Mutations in a minibinder designed against ribosomal protein uS5 alanine N-acetyltransferase

The target is [ribosomal protein uS5]-alanine N-acetyltransferase from Enterobacterales.

Target sequence: MRDDSHCYPSGWQARLGLISDMHKQGSAFYFILMDSDETEVRGVANFSNVLRGSFHACYLGYSLGEKWQGQGFMFEALQVAIRYMQRQQHIHRIMANYMPHNQRSGDLLARLGFEKEGYAKDYLLIDGRWQDHVLTALTLREWTPDRRG

Starting binder sequence: MRIEQTGDDLKLIADSGKIVAALLNKDNPRLVRLLDEFLASVDLLDVEAPNGDLIEIIEDAKRALREAQ

Folding the sequences together gives this model.
């Protein structure tokens, strides 16, 4: 017997609709990181600002729950999600930018093959302050167009 | 990797055969509830994209928790 509840938090229901539209348009992809039994959410990984034309690139954002840190979960999930973006969404380049003090993310991105490309001063407004970011990108050299050419 | 899709439910499966990620589906209320609980518990933003969406989603979830008290 299946419990099919439709109870949603009211504070962000409009946001869920926008996310659904972006999935259909291929302009963003919001992944939830879960255990294999689908009983707990471990984190989130979002690929956004997906642009086509001559760009075929996007930006990565992610967050892993504190109790799941240091166990390889984000590394494994991002490997699979990046391959999805490469093979199913035909993305050539993914950018991920981190605050300089965030050594854990710098190390994780390096392990995934992201390379530093620069440093952006006052890049994002976080906690009421404009924060510097290290700029990195992963270039997916095995890129192919949506159909075999 | 493999992709398992039923309607709007899309799951990413590692070569080990384990599900590692699911695309957010607004019509999957259990998943949405679990995600909301997770977002309210997040203490540290790891990496943010230029749209700032993770920051705002996390702040919305935490504000809703505070106001329910």
């Amino acid at each position: 017997m299946r419990d099919d509840s439709h109870c949603y938090p009211s504070g962000w229901q409009a946001r869920l609709g926008l996310i659904s539209d972006m999935h259909k348009q291929g302009s963003a992809f919001y992944f939830i990181l879960m255990d294999s039994d689908e009983t707990e959410v471990r984190g989130v990984a979002n690929f956004s600002n997906v642009l086509r034309g001559s760009f075929h690139a996007c930006y990565l954002g992610y967050s892993l729950g504190e109790k799941w840190q240091g166990q390889g979960f984000m590394f494994e999930a991002l490997q699979v999600a990046i391959r999805y973006m490469q093979r199913q969404q035909h993305i050539h380049r993914i950018m991920a930018n981190y605050m300089p003090h965030n050594q854990r993310s710098g190390d994780l991105l390096a392990r995934l093959g992201f390379e530093k490309e620069g440093y952006a001063k006052d890049y994002l407004l976080i906690d009421g302050r404009w924060q510097d970011h290290v700029l990195t990108a992963l270039t997916l050299r095995e890129w192919t167009p949506d159909r075999r050419g | 990797m493999r992709i398992e899709q039923t309607g709007d439910d899309l799951k990413l499966i590692a070569d080990s055969g384990k599900i590692v990620a699911a695309l957010l589906n607004k019509d999957n209320p259990r998943l949405v509830r679990l995600l909301d609980e997770f977002l309210a518990s997040v203490d540290l933003l790891d990496v943010e994209a230029p749209n700032g969406d993770l920051i705002e989603i996390i702040e919305d979830a935490k504000r809703a928790l505070r106001e329910a008290q």

All structures, and every gain, loss or lack of change described here, are computed predictions rather than measurements.

The first mutant changes binder Asn28 to Arg, at a loop position with no steady target contact. It ranks worse than the starting design, which remains the reference. Arginine finds no lasting partner either. Binder Val20 loses contact with target Glu76 and Val80, but the local contacts do not explain the decline.

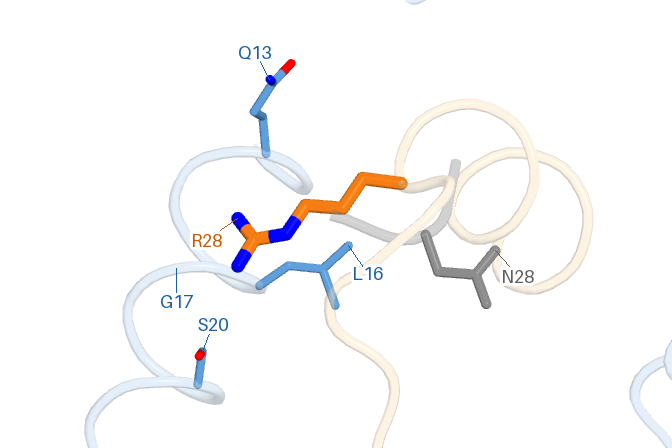
Asn28 to Arg near target Gln13, Leu16, Gly17 and Ser20, with the old side chain gray, the new one orange and target residues blue. Throughout, dashed lines are the polar contacts of just the one model drawn; the text counts only contacts that most of the models share.

Leu34, in the binder's first helix, rests against target Thr39 and is changed to Ala. The predicted effect is neutral. Alanine only grazes target Val41, which suggests that a large hydrophobic side chain is dispensable here.

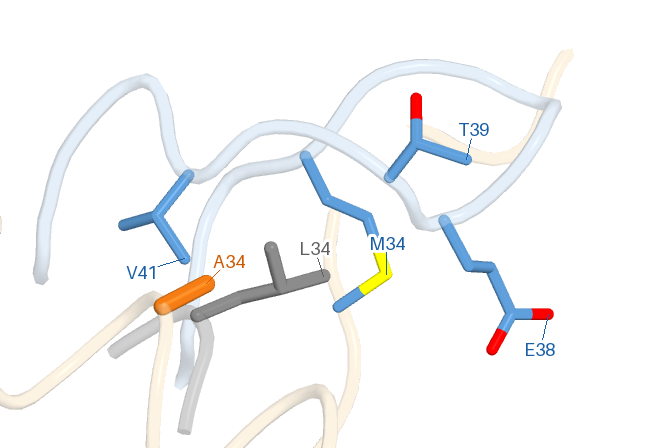
Leu34 to Ala, with target Met34, Glu38, Thr39 and Val41.

Binder Asp46 to Tyr replaces a loop residue that touches target Tyr62 and Ser63 and hydrogen-bonds with Leu64 and Asn102. The mutant ranks level with the reference. Tyrosine keeps the packing but loses the hydrogen bonds, so these may contribute little, or be offset by new contacts elsewhere.

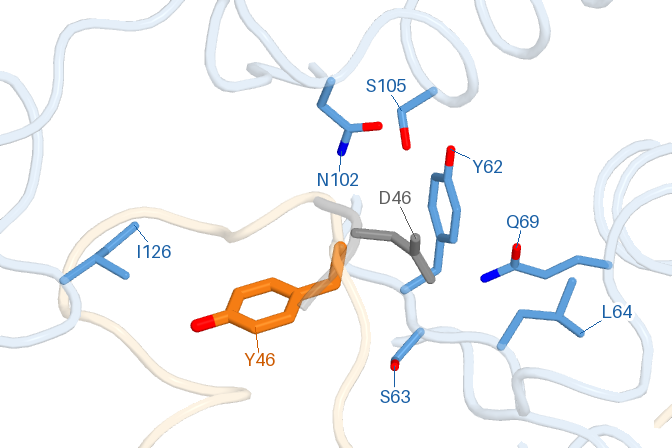
Asp46 to Tyr, with target Tyr62, Ser63, Leu64 and Asn102.

The next mutant combines two binder loop mutations, Leu24 to Glu and Ala49 to Arg. Leu24 lies against target Leu16, Ile19 and Ile32, while its backbone bonds to His23 and Tyr30; Ala49 touches target Tyr59. The predicted effect is strongly negative. Glu24 sits by target Ser20 and hydrogen-bonds to His23, but the hydrophobic contacts and backbone pairing with Tyr30 are gone, and Arg49 has no steady partner. A charge is probably ill suited to the nonpolar patch around position 24, although neither mutation is tested alone.

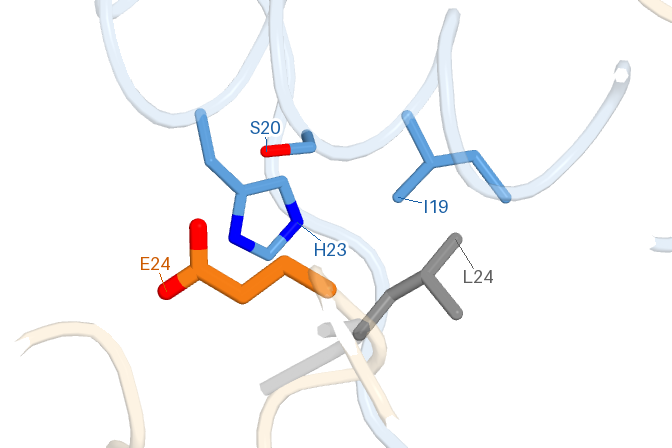
Leu24 to Glu, with target Ile19, Ser20 and His23 and the old binder overlaid on the new pose.

Binder Leu23 to Phe is paired with Asp53 to His. Leu23, on the third strand, contacts target His23, Phe29 and Phe31, and Asp53, on the second helix, touches and hydrogen-bonds to target Tyr30. This mutant ranks worse. Phe23 keeps the same neighbors, whereas His53 loses the hydrogen bond and only brushes Tyr30. Either that loss or the bulkier ring at position 23 could be responsible.

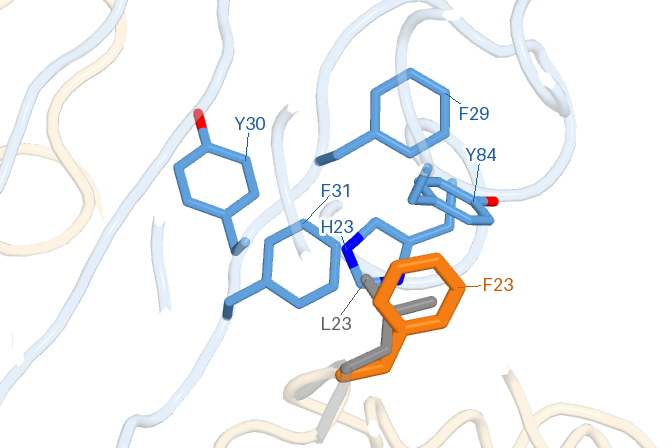
Leu23 to Phe, with target His23, Phe29, Tyr30, Phe31 and Tyr84.

Binder Leu34, next to target Thr39, is now changed to Thr. The ranking is essentially unchanged. Threonine meets target Glu40 and Val41 instead, and together with the alanine result this suggests that the position tolerates both small and polar residues.

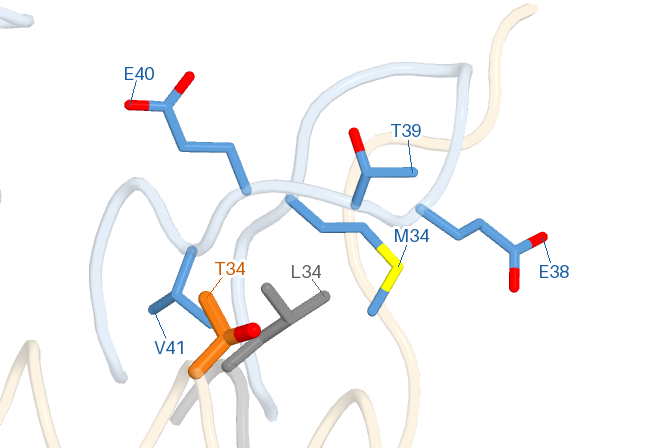
Leu34 to Thr, with target Thr39, Glu40 and Val41.

Phe38 to Gln and Ile57 to Gln alter one residue in each binder helix. Phe38 lies across target Val41, Arg42, Gly43, Val44 and Gly65, and Ile57 touches target Arg15. The predicted effect is negative. Gln57 still reaches Arg15, but Gln38 gives up most of the ring's contacts and hydrogen-bonds to the backbone of target Thr39 and Val41. Lost aromatic packing is a plausible cause, though the two mutations are not separated.

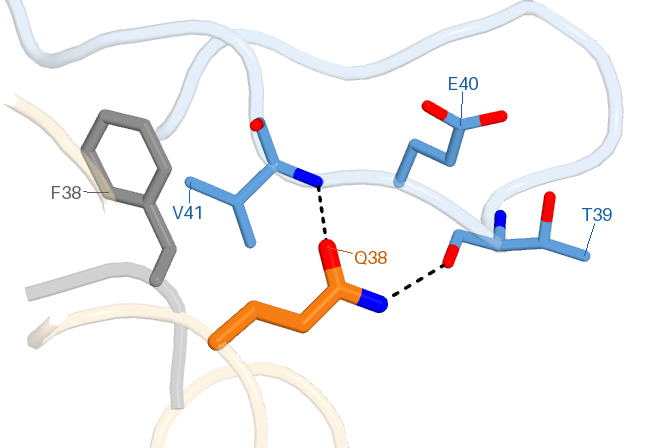
Phe38 to Gln, with target Thr39, Glu40 and Val41 and the old binder overlaid on the new pose.

Leu39 to Asp changes a residue of the binder's first helix that only skims target Trp12. The mutant ranks worse. Aspartate makes no steady target contact. So little direct contact is lost that the cause may lie within the binder, since aspartate favors helices less than leucine and is costly to bury.

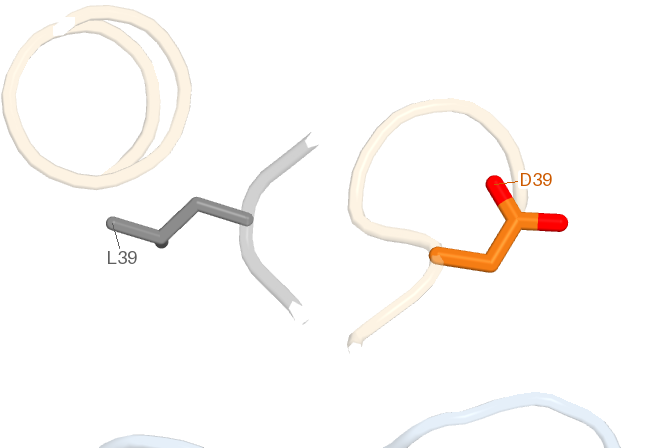
Leu39 to Asp, with the old binder overlaid on the new pose and no target residue near enough to draw.

Binder Asp36, in the same helix, touches target Pro9 and hydrogen-bonds to Trp12, and is changed to Ala. The mutant ranks better and becomes the reference. Ala36 lies against the tryptophan, and binder Ala64 now reaches it too. A small, nonpolar, helix-favoring residue probably suits this aromatic surface better than a carboxylate, even at the cost of a hydrogen bond.

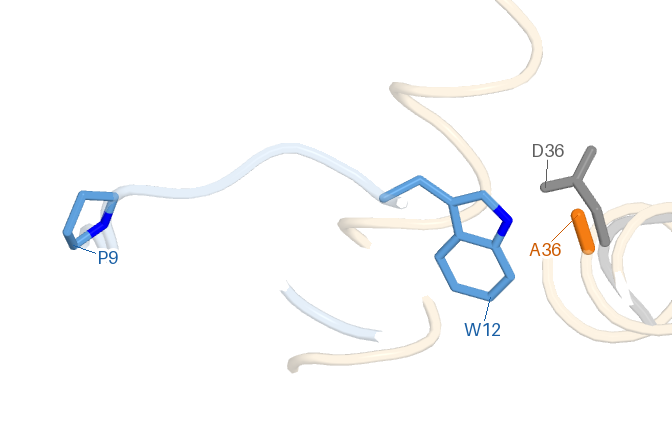
Asp36 to Ala, with target Pro9 and Trp12.

With Ala36 in place, binder Glu48 to Ser is combined with Ile55 to Arg. The loop residue Glu48 contacts target Leu124, and Ile55, in the second helix, lightly touches target Leu125 and Ile126. The pair has no clear predicted effect. Both new side chains make only glancing contacts around target Leu124 and Ile126, suggesting that little depends on them in this pose.

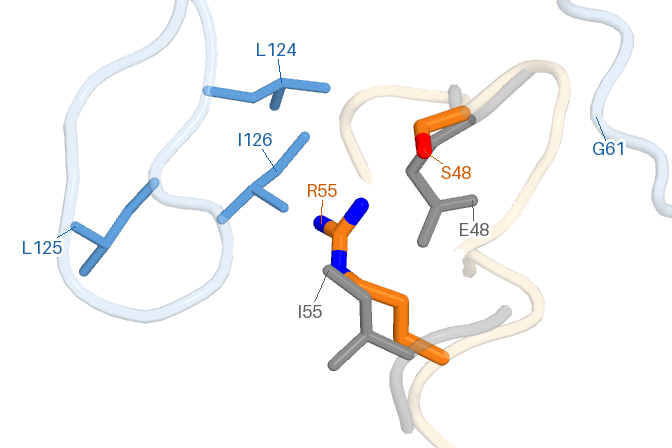
Glu48 to Ser and Ile55 to Arg, with target Gly61, Leu124, Leu125 and Ile126.

Ala22, on the binder's third strand, pairs through its backbone with target Ile32 and is changed to Arg. The mutant ranks alongside the reference. Arginine preserves the pairing and adds a salt bridge to target Glu38. That bridge may be too exposed to water to bring a net gain.

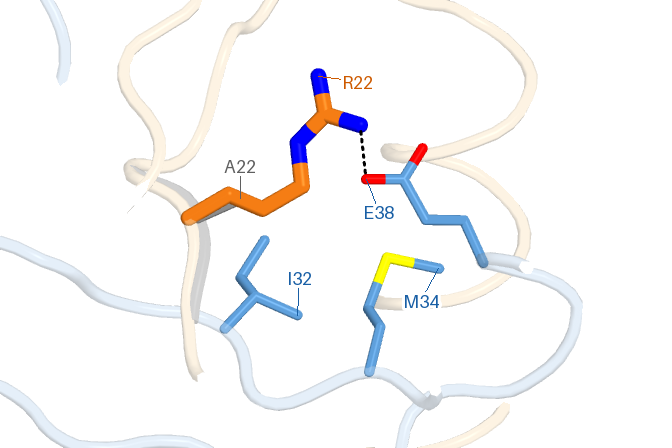
Ala22 to Arg, with target Ile32, Met34 and Glu38.

Arg30 to Leu replaces a side chain in the binder's first helix that hydrogen-bonds to the backbone of target Glu38. The predicted effect is neutral. Leucine merely brushes Glu38, so the hydrogen bond appears dispensable.

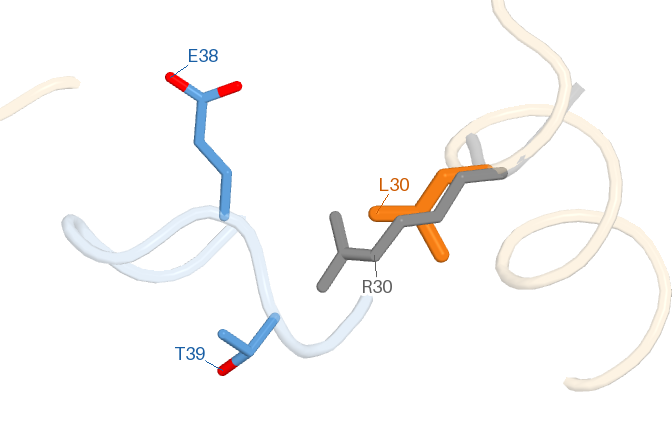
Arg30 to Leu, with target Glu38 and Thr39.

Binder Ile19, a third-strand residue in faint contact with target Met34, Ser36 and Glu38, is changed to Gln. The ranking holds steady. Glutamine hydrogen-bonds to target Glu76 and the backbone of Phe73, while binder Val20 loses its contacts with target Glu76 and Ala77. These gains and losses may cancel.

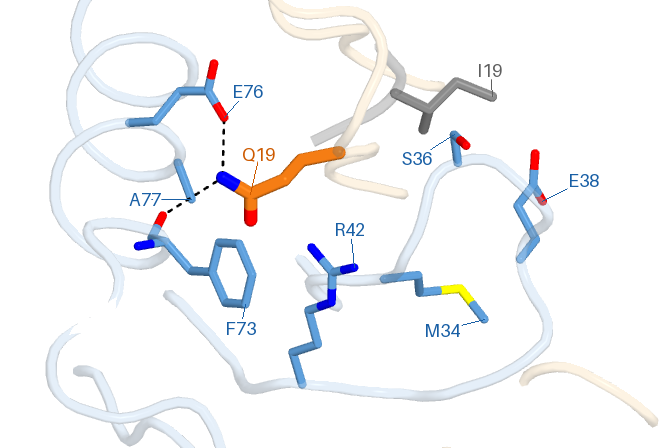
Ile19 to Gln, with target Met34, Ser36, Glu38, Phe73, Glu76 and Ala77.

Glu56, in the binder's second helix, forms a salt bridge with target Arg15 and is changed to Leu. This mutant ranks about the same as the reference. Leucine keeps only a faint contact with the arginine. Binder Asp60 also pairs with Arg15, which may make the lost bridge redundant.

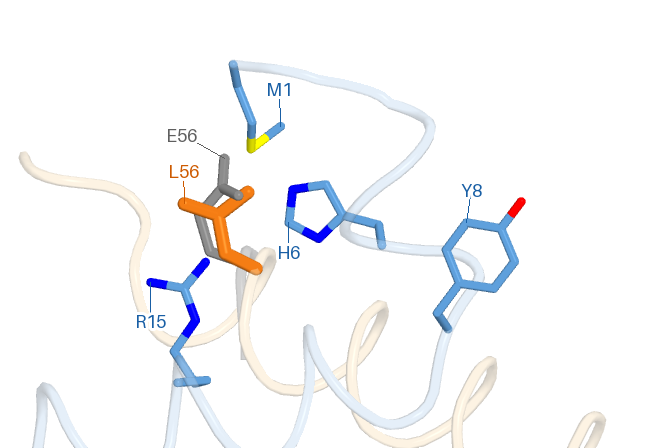
Glu56 to Leu, with target His6, Tyr8 and Arg15.

Binder Arg30, with its hydrogen bond to the backbone of target Glu38, is next changed to Met. The predicted effect is again neutral. Methionine has no steady target contact, reinforcing the inference from leucine that this position contributes little.

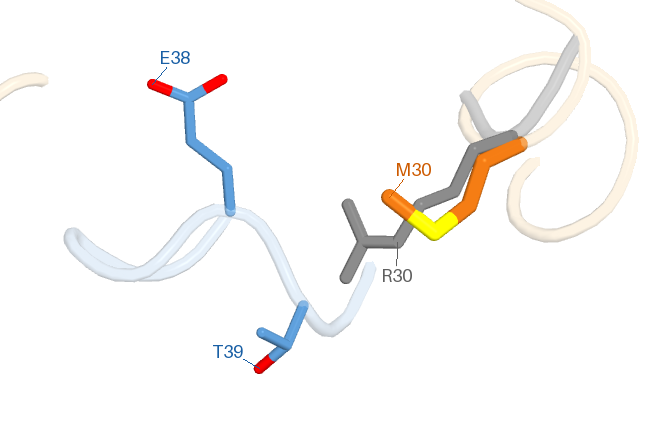
Arg30 to Met, with target Glu38 and Thr39.

Binder Ala21 to Leu is combined with Leu34 to Lys. Ala21, on the third strand, touches target Phe31, while Leu34 in this reference only grazes target Met34, Glu38, Thr39 and Val41. The predicted effect is positive, and the mutant becomes the reference with both mutations. The pose shifts, Leu21 reaches target Phe31, Leu33, Ala77, Val80 and Ala81, and Lys34 hydrogen-bonds to the backbone of target Thr39. Leucine plausibly fills a hydrophobic space between the target's sheet and helix that alanine cannot. However, neither mutation is isolated, so the lysine and the altered pose may also contribute.

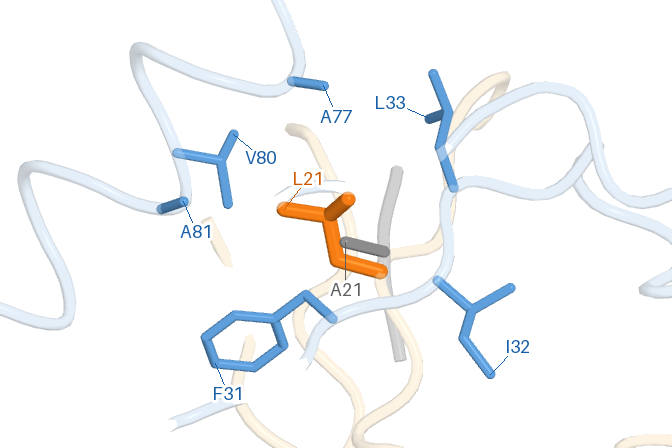
Ala21 to Leu, with target Phe31, Leu33, Ala77, Val80 and Ala81.

In the shifted pose, binder Ala49 lies against target Tyr62 and pairs with its backbone; it is changed to Ser. The ranking shows no clear change. Serine retains both interactions and adds a hydrogen bond to the backbone of target Asn97, while binder Glu48 loses its backbone bond to Tyr62. The exchange appears roughly even, and Ala49 is kept.

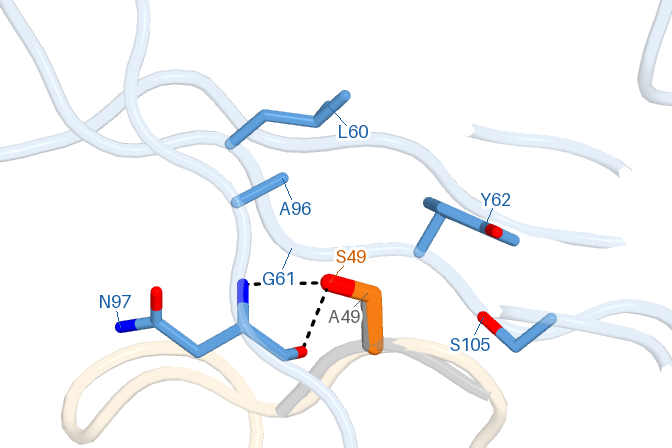
Ala49 to Ser, with target Gly61, Tyr62, Ala96 and Asn97.

The best design carries Ala21 to Leu, Leu34 to Lys and Asp36 to Ala. It ranks far better than the starting design, and its interface is predicted with confidence.

Final binder sequence: MRIEQTGDDLKLIADSGKIVLALLNKDNPRLVRKLAEFLASVDLLDVEAPNGDLIEIIEDAKRALREAQ

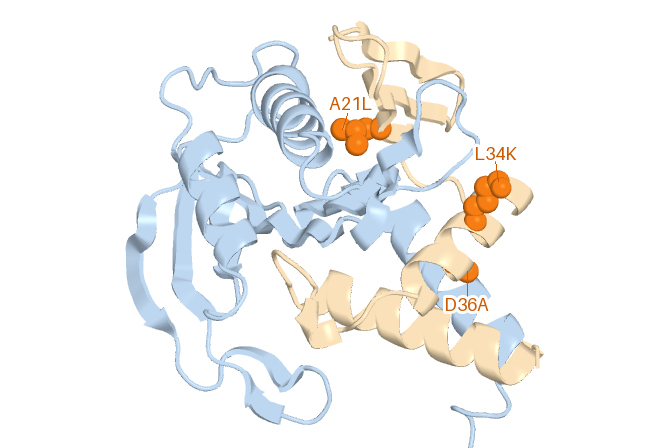
The final complex, with the target pale blue, the binder pale orange and side chains that differ from the start as orange spheres.

The predictions favor a binder that extends the target's sheet and surrounds that pairing with hydrophobic side chains. The backbones of binder Val20, Ala22 and Leu24 pair with target Met34, Ile32 and Tyr30. Binder Leu10, Leu12, Leu21 and Leu23 gather around target Phe31, with Leu21 extending to the helix bearing Val80. An aliphatic residue at binder position 24 covers target Leu16 and Ile32, and an aromatic ring at position 38 covers target Val41 to Val44. Support for Leu21, Leu24 and Phe38 comes from double mutants, and Leu10 and Leu12 are untested. The clearest single preference is for small, nonpolar alanine at binder position 36, against target Trp12. In the final model, binder Glu48 and Ala49 also anchor a loop to the backbone of target Tyr62.

Binder positions 22, 30, 34, 46 and 56 tolerate the substitutions tried, and adding or removing a peripheral salt bridge has little predicted effect. The predictions disfavor aspartate at binder positions 36 and 39 and arginine at 28. With less certainty about the individual cause, they also argue against a charge at position 24, a polar replacement for Phe38, and the combination of Phe23 with His53.